The surface this binder covers is made mostly of loops, with a short helical stretch and a few strand residues alongside. It is rich in glutamates, set among aromatic side chains, leucines and a cysteine. It belongs to a DUF4253 domain-containing protein from Paenibacillus.

Target sequence: MQKLLHEINNQFELEGDSGAAPIVSLELFFDGNEEESSIGCNLLNHPGIDVFYETLKRTKQLIEVQDIFVEIYEVEENGWPFSERIYILSTLHQDELMDRLRVLEPSDIEEGYQFGEPKAAPLLEAGMKVYSVWWD

The binder is a 73-residue minibinder that lays two helices against this surface.

Starting sequence: SLELLQSQLRKTKKAAKRAKEYTHYFGERYEQAEKDGSSMAPAFFKEHVKQKRKHANLEEKVVQFQEMIAALQ

A model of the two together, with the target as the first chain:
Amino acid sequence: MQKLLHEINNQFELEGDSGAAPIVSLELFFDGNEEESSIGCNLLNHPGIDVFYETLKRTKQLIEVQDIFVEIYEVEENGWPFSERIYILSTLHQDELMDRLRVLEPSDIEEGYQFGEPKAAPLLEAGMKVYSVWWD
Amino acid sequence: SLELLQSQLRKTKKAAKRAKEYTHYFGERYEQAEKDGSSMAPAFFKEHVKQKRKHANLEEKVVQFQEMIAALQ
């Protein structure tokens, strides 16, 4: 968790008043994370944090996927930072991404960043699009 | 487990509160954009409606989590 909080704070400084939320790697968010409600917290039948991590990790390993980031919704004083949204950088069609993620029961998927491109976002490789996936 | 449900309820309440705040924010952005003749007015209204629906859905889930917790008592 210490590396995760450090990266979150660095991104707060980088973004300043832009309003962009921190976006962290899957590894930073999930390694050592035992807080089941840290992602997908409003799911009535929560699939578990291990199912989240394995599903996303498997998806990230596809050649068509450049990367997957976890957007940080809030840092709580005595808990793991929690998230309601991820970003997937991919050439895959939106329907195929949703099919691969259905075990996580996302509420929706949409192309683009929610509030404009964060400064922390990497440059897109040729042909890649940004997909926002969220739980609400 | 009871601990998980309580954590989910707390975080869902936070999300519901933020959706309510965004409903107000995008409502004000819409009104200002209409006053200014800005081409952004439809986008702000669309987001206002989206946040309003999100808030209603999350409040329903708050009730559902409260009922699940009560059933374990």

Every structure and binding outcome described here is a computational prediction, not a measurement.

At the start, helix 1 of the binder runs past target Glu35, Ser37 and Cys41, then Phe82 and Tyr73, and reaches Phe115. Helix 2 returns past target Glu110, Glu84 and Asp136 to Asn42 and Leu44. Each step mutates the running best, initially the starting design, and is compared with it. Mutations always refer to the binder.

## Step 1: Leu58→Phe

Leu58→Phe: predicted to be a worse binder. Leu58, on helix 2, rests against target Asn42 and Asp136, and the larger ring finds only those same partners. Elsewhere, binder Lys11 gains a salt bridge to target Glu76, while binder Arg18 loses a hydrogen bond to target Tyr73. The local contacts do not explain the decline. The starting design stays.

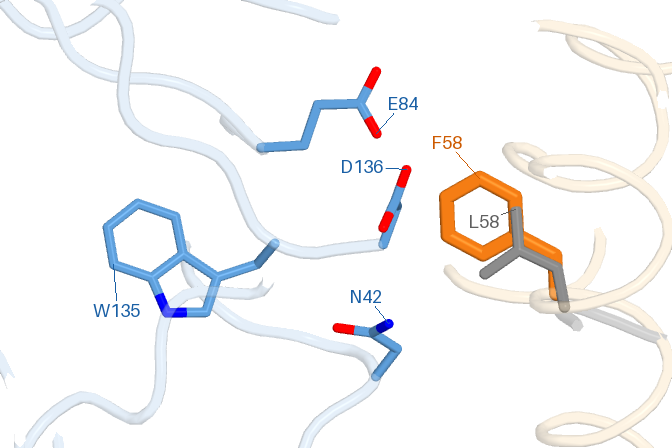
Leu58→Phe near target Asn42, Glu84, Trp135 and Asp136, with the old side chain gray, the new one orange and target residues blue. The close-ups each come from a single predicted structure, whose polar contacts are dashed; only those that persist from model to model count as bonds in the text.

## Step 2: Lys11→Glu/Arg18→Tyr

The Lys11→Glu/Arg18→Tyr mutant is expected to bind far less avidly than the running best. On helix 1, Lys11 forms a salt bridge with target Glu35, and Arg18 forms one with target Glu74 while hydrogen bonding to Tyr73. The mutant cannot be placed reliably, so its contacts are unknown. Losing positive charge beside these glutamates is a plausible cause, though neither mutation is isolated. Both are dropped.

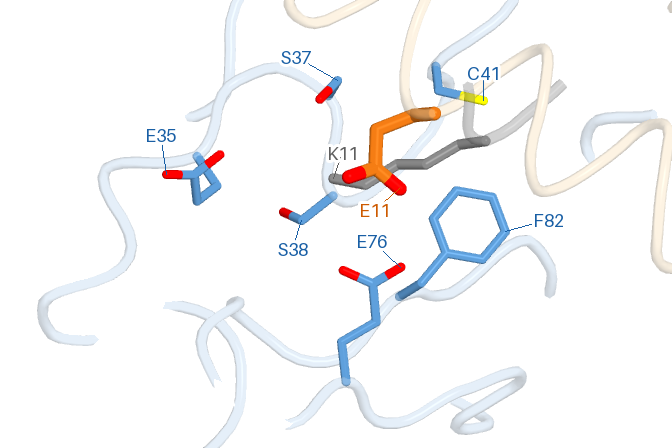
Lys11→Glu with target Glu35, Ser37, Cys41, Glu76 and Phe82.

## Step 3: Phe26→Trp/Lys61→Glu

The predicted effect of Phe26→Trp/Lys61→Glu on binding is a large reduction. Binder Phe26 leans on target Phe115, and binder Lys61 donates a hydrogen bond to the backbone of target Asn42. No trustworthy arrangement emerges for the mutant. Glutamate cannot donate that bond, and tryptophan needs more room, so either could contribute. Neither is kept.

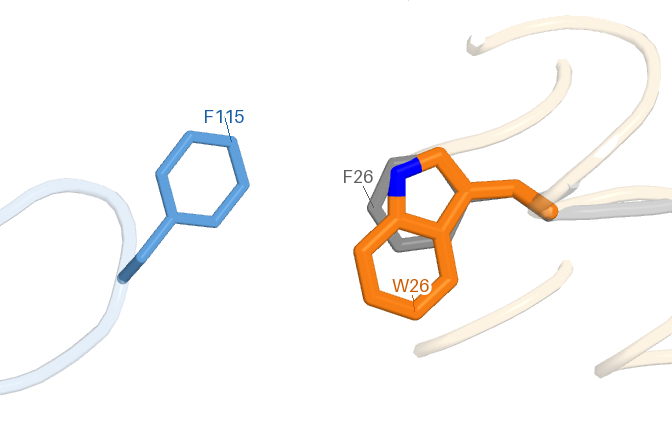
Phe26→Trp beside target Phe115, with the variant laid onto the earlier design's pose.

## Step 4: Gln8→Ile/Arg18→Met

In this binder, Gln8→Ile/Arg18→Met sharply reduces predicted binding. Gln8, on helix 1, hydrogen bonds to the target backbone at Cys41 and Leu43, while binder Arg18 engages target Tyr73 and Glu74. The mutant's position on the target is uncertain. Both replacements are nonpolar and presumably leave those polar partners unsatisfied. The pair is discarded.

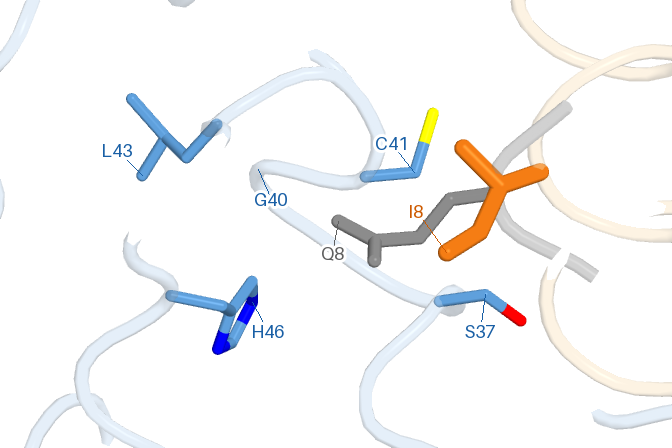
Gln8→Ile with target Ser37, Gly40, Cys41, Leu43 and His46.

## Step 5: Phe65→Arg

If the binder acquires Phe65→Arg, the complex is expected to be far less stable. Phe65, late in helix 2, lies against target Asn42 and Leu44, and this mutation alone leaves the binder without a dependable placement. The likely reading is that this patch prefers a hydrophobic cover to a flexible charged group, even a positive one on an acidic target. Phe65 stays.

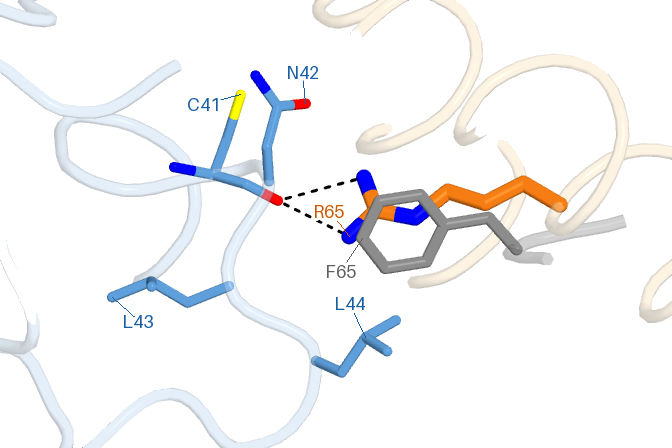
Phe65→Arg with target Cys41, Asn42, Leu43 and Leu44.

## Step 6: Ala15→Leu

Ala15→Leu: predicted to be a better binder. Ala15, on helix 1, only grazes target Tyr73 and Glu84. Leucine packs against both and reaches target Phe82, apparently filling space that a methyl group leaves empty. Binder Glu47 also gains a hydrogen bond to target Gln114, although binder Arg18 loses its salt bridge to target Glu74. This mutant becomes the running best.

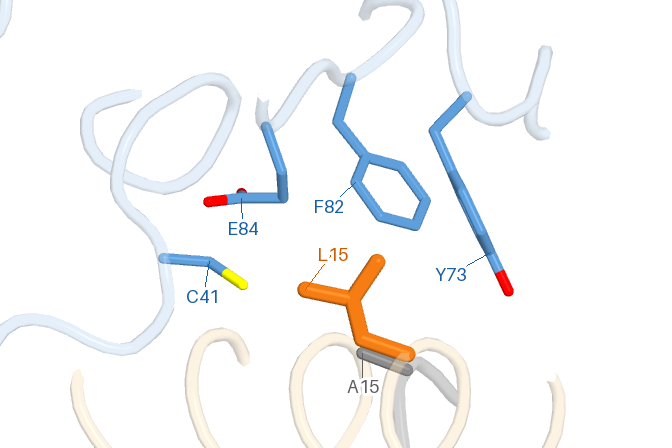
Ala15→Leu among target Cys41, Tyr73, Phe82 and Glu84.

## Step 7: Leu58→Phe

The Leu58→Phe mutant, now carrying Leu15, is expected to bind about as well as the running best. The ring keeps leucine's contact with target Asp136 but loses Asn42, and binder Lys54 gains a salt bridge to that aspartate. The mutation is not kept, but comparison with step 1 suggests that its effect depends on the rest of the binder.

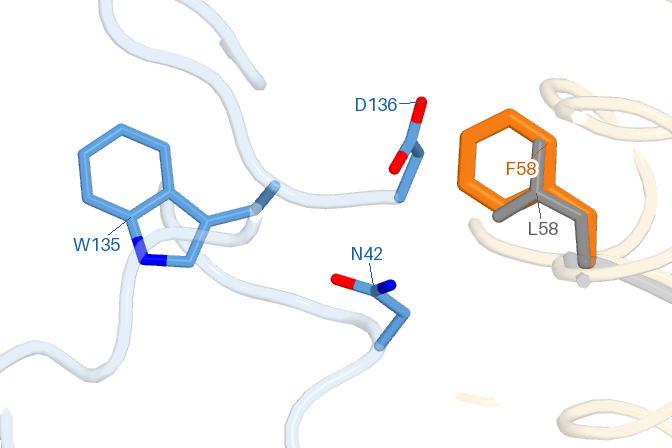
Leu58→Phe with target Asn42, Trp135 and Asp136.

## Step 8: Gln8→His/Leu58→Phe

Judged against the running best, the computed effect of Gln8→His/Leu58→Phe is an improvement in binding. Histidine keeps glutamine's hydrogen bond to the target backbone at Cys41, loses the one at Leu43 and adds one to Glu36. Its ring also packs more broadly, against target Glu36, Ser37, Cys41 and His46. Phe58 touches the same partners as leucine, while binder Lys54 gains a salt bridge and Asn57 a packing contact with target Asp136.

Since Leu58→Phe alone is neutral in this background, histidine probably supplies the gain, by itself or in concert with Phe58. Both are carried forward.

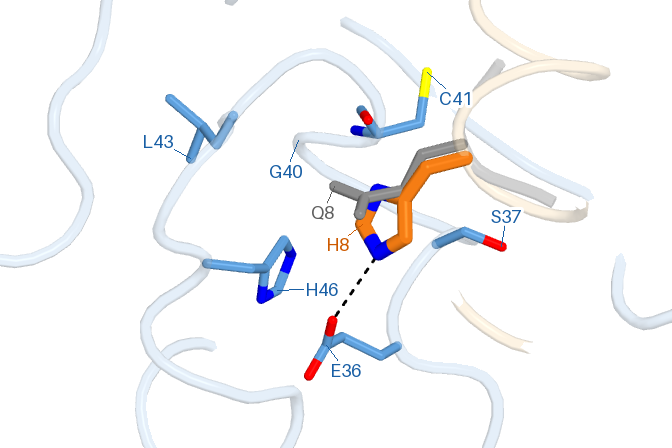
Gln8→His with target Glu36, Ser37, Cys41, Leu43 and His46.

## Step 9: Ser7→Asn/Lys11→Glu

In this binder, Ser7→Asn/Lys11→Glu greatly reduces modelled binding. Ser7, on helix 1, hydrogen bonds to target Ser37, which asparagine merely brushes. Glu11 still lies against target Cys41 and Phe82, but gives up lysine's salt bridge to Glu35 and puts negative charge near Glu76. Binder Arg10 also loses its bridge to target Glu76. Repulsion is a likely contributor, consistent with step 2, but each test includes another mutation. Neither is retained.

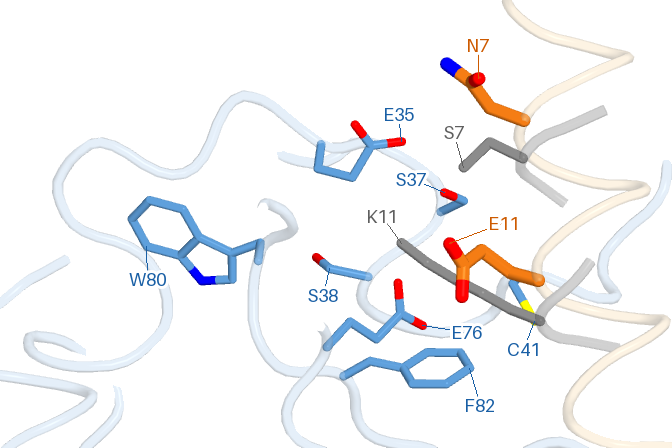
Ser7→Asn/Lys11→Glu with target Glu35, Ser37, Cys41, Glu76 and Phe82.

## Step 10: Leu15→Asp/Lys54→Ala

With Leu15→Asp/Lys54→Ala, the complex is predicted to be much less stable. Aspartate loses leucine's packing against target Tyr73 and Phe82 and sets a carboxylate beside Glu84. On helix 2, alanine touches target Trp134 and Asp136 but cannot replace lysine's salt bridges to Glu84 and Asp136. Target Glu84 thus loses a positive partner and gains a negative neighbor, probably a costly exchange. The running best is unchanged.

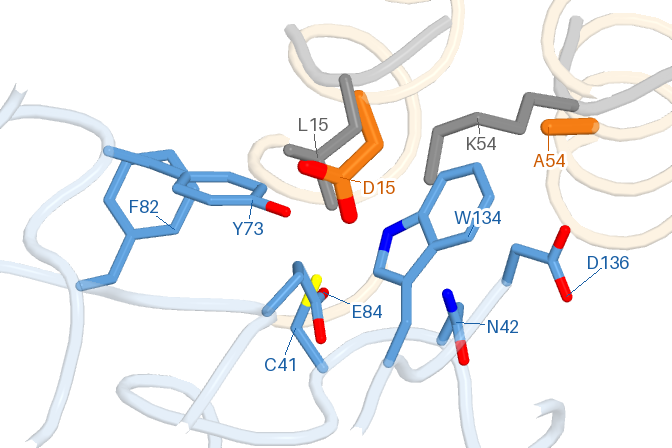
Leu15→Asp/Lys54→Ala with target Tyr73, Phe82, Glu84, Trp134 and Asp136.

## Step 11: His8→Asn/Lys11→Ile

His8→Asn/Lys11→Ile: predicted to be a far worse binder. Asparagine hydrogen bonds to target Ser37 and touches Cys41, but lacks histidine's reach to Glu36 and His46. Isoleucine preserves lysine's packing against target Ser37, Cys41 and Phe82 without its salt bridge or hydrogen bond. Packing alone may therefore be insufficient at position 11, though the lost histidine could also explain the result. Both mutations are set aside.

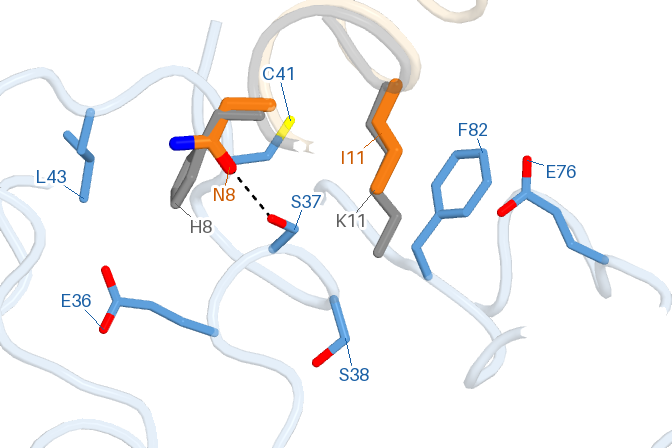
His8→Asn/Lys11→Ile with target Glu36, Ser37, Cys41, Glu76 and Phe82.

## Step 12: Thr12→Val/Leu15→Phe

The Thr12→Val/Leu15→Phe mutant is expected to bind more avidly than the running best. Thr12, on helix 1, scarcely meets target Cys41 and Asn42. Valine, with a methyl in place of the hydroxyl, settles against the cysteine. Phenylalanine retains target Tyr73, Phe82 and Glu84 and extends to Cys41 and Ser83. Binder Lys50 and Asn57 gain hydrogen bonds to target Gln114 and Asp136, respectively, while some packing elsewhere is lost.

Fuller nonpolar coverage around the cysteine plausibly explains the gain, though the credit cannot be divided. Both mutations join the running best.

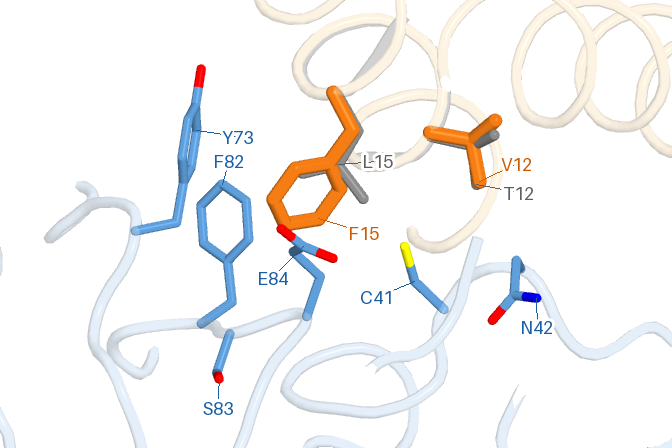
Thr12→Val/Leu15→Phe with target Cys41, Asn42, Tyr73, Phe82, Ser83 and Glu84.

## Step 13: Phe58→Leu

The modelled effect of Phe58→Leu on binding is a reduction. Either side chain touches target Asp136, so the local contacts offer no explanation. Elsewhere, binder Asn57 loses its hydrogen bond to that aspartate, Lys46 its salt bridge to target Glu110, and Phe26 its contact with target Phe115. The ring may help seat helix 2 in this particular background, although it brings no benefit in steps 1 and 7. Phe58 remains.

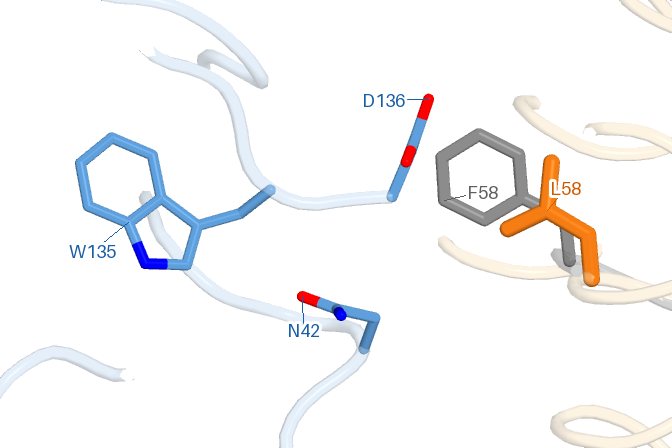
Phe58→Leu with target Asn42, Trp135 and Asp136.

## Step 14: Phe15→Ser/Phe65→Asp

Here, Phe15→Ser/Phe65→Asp is predicted to weaken binding severely. Small polar groups replace the ring beside target Tyr73 and Phe82 and the ring over target Asn42 and Leu44, and no reliable complex results. Loss of hydrophobic contact would fit the earlier results at both positions, though their shares are unknown. Both phenylalanines stay.

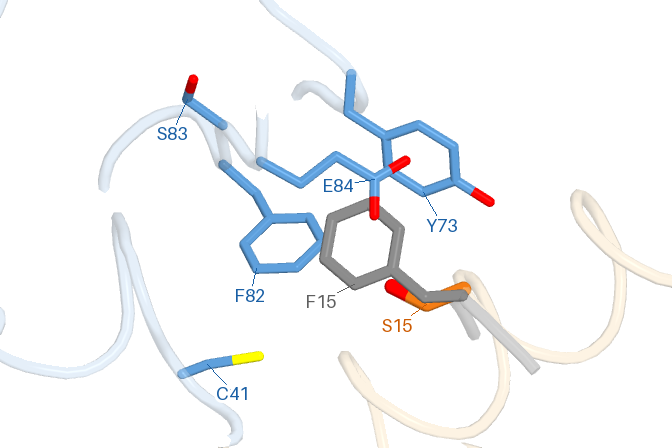
Phe15→Ser with target Cys41, Tyr73, Phe82, Ser83 and Glu84.

## Step 15: Lys11→Arg

Assuming the binder acquires Lys11→Arg, the modelled complex is about as stable as before. Arginine reproduces lysine's salt bridges to target Glu35 and Glu76, its hydrogen bond to Ser37 and its packing. It adds a hydrogen bond to the backbone of target Trp80, while binder Lys50 loses one to target Gln114. Either long, positive side chain seems to serve, and Lys11 is retained.

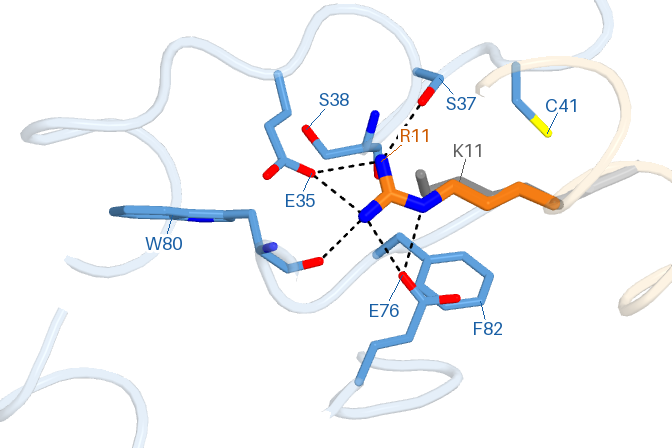
Lys11→Arg with target Glu35, Ser37, Glu76, Trp80 and Phe82.

## Step 16: Leu4→Phe/Phe58→Glu

Leu4→Phe/Phe58→Glu: expected to be a much worse binder. Early in helix 1, Phe4 touches target Glu36 just as leucine does. Glu58 makes only glancing contact with target Asn42 and Asp136, and binder Lys46 and Asn57 lose their salt bridge and hydrogen bond, respectively. An acid is probably a poor neighbor for the target aspartate, but a cost from Phe4 cannot be excluded. Neither mutation is adopted.

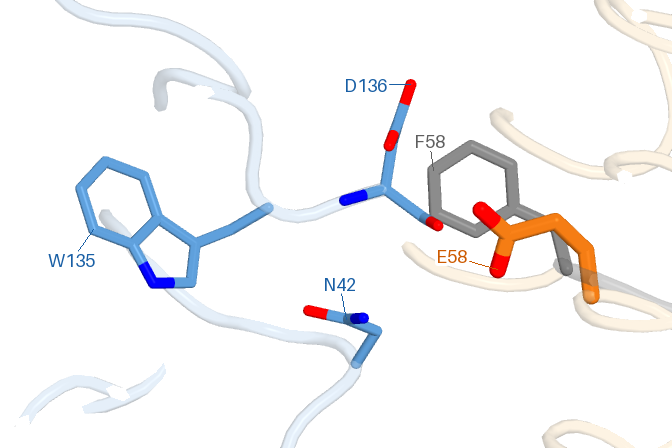
Phe58→Glu with target Asn42, Trp135 and Asp136.

## Step 17: Arg18→Val

The Arg18→Val mutant is predicted to bind much as the running best does. By now binder Arg18 only packs against target Tyr73, without its original polar contacts, and valine does likewise. That may be why its charge is dispensable here. Binder Phe26 loses contact with target Phe115 at no evident cost. The running best keeps Arg18.

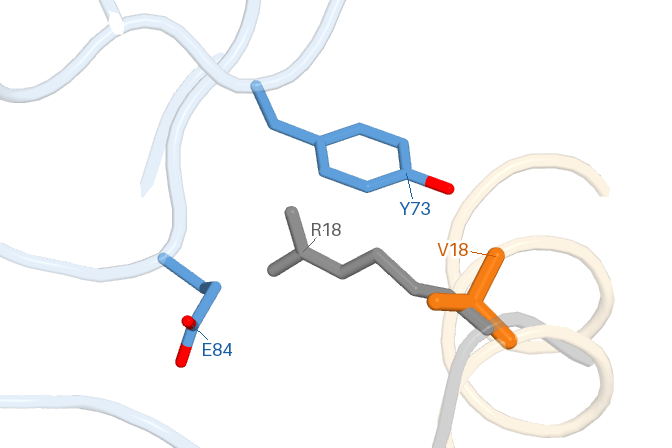
Arg18→Val with target Tyr73 and Glu84.

## What the target wants

The overall best design carries Gln8→His/Thr12→Val/Ala15→Phe/Leu58→Phe. It is predicted to bind far better than the starting design, and its interface is modelled with confidence.

Final sequence: SLELLQSHLRKVKKFAKRAKEYTHYFGERYEQAEKDGSSMAPAFFKEHVKQKRKHANFEEKVVQFQEMIAALQ

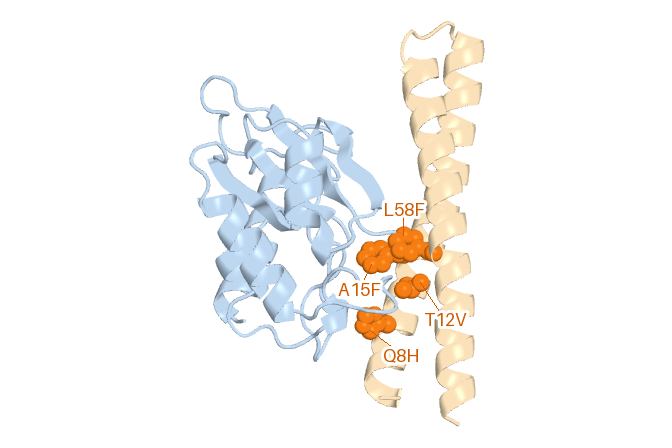
The whole final complex, with the target pale blue, the binder pale orange and side chains that differ from the start as orange spheres.

The predictions favor a helix 1 that closely covers target Cys41 and the nearby Tyr73 and Phe82. That means a large hydrophobic side chain at binder position 15, with phenylalanine alongside Val12 the best combination tried, and histidine at position 8 to combine packing with hydrogen bonds. Position 11 suits lysine or arginine, whose stems pack while their charged tips reach target Glu35 and Glu76. Position 18 is more forgiving in the final design, accepting valine.

On helix 2, the predictions favor keeping Phe65 over target Asn42 and Leu44 and, on the evidence of a paired mutation only, Lys54 between target Glu84 and Asp136. Phenylalanine is preferred at binder position 58, but only once the other mutations are present.

The changes to avoid, mostly inferred from paired mutations, are acidic side chains at binder positions 11, 15, 58, 61 and 65, nonpolar replacements for the hydrogen bonding residues at 8 and 11, and small polar or charged groups in place of the rings at 15 and 65.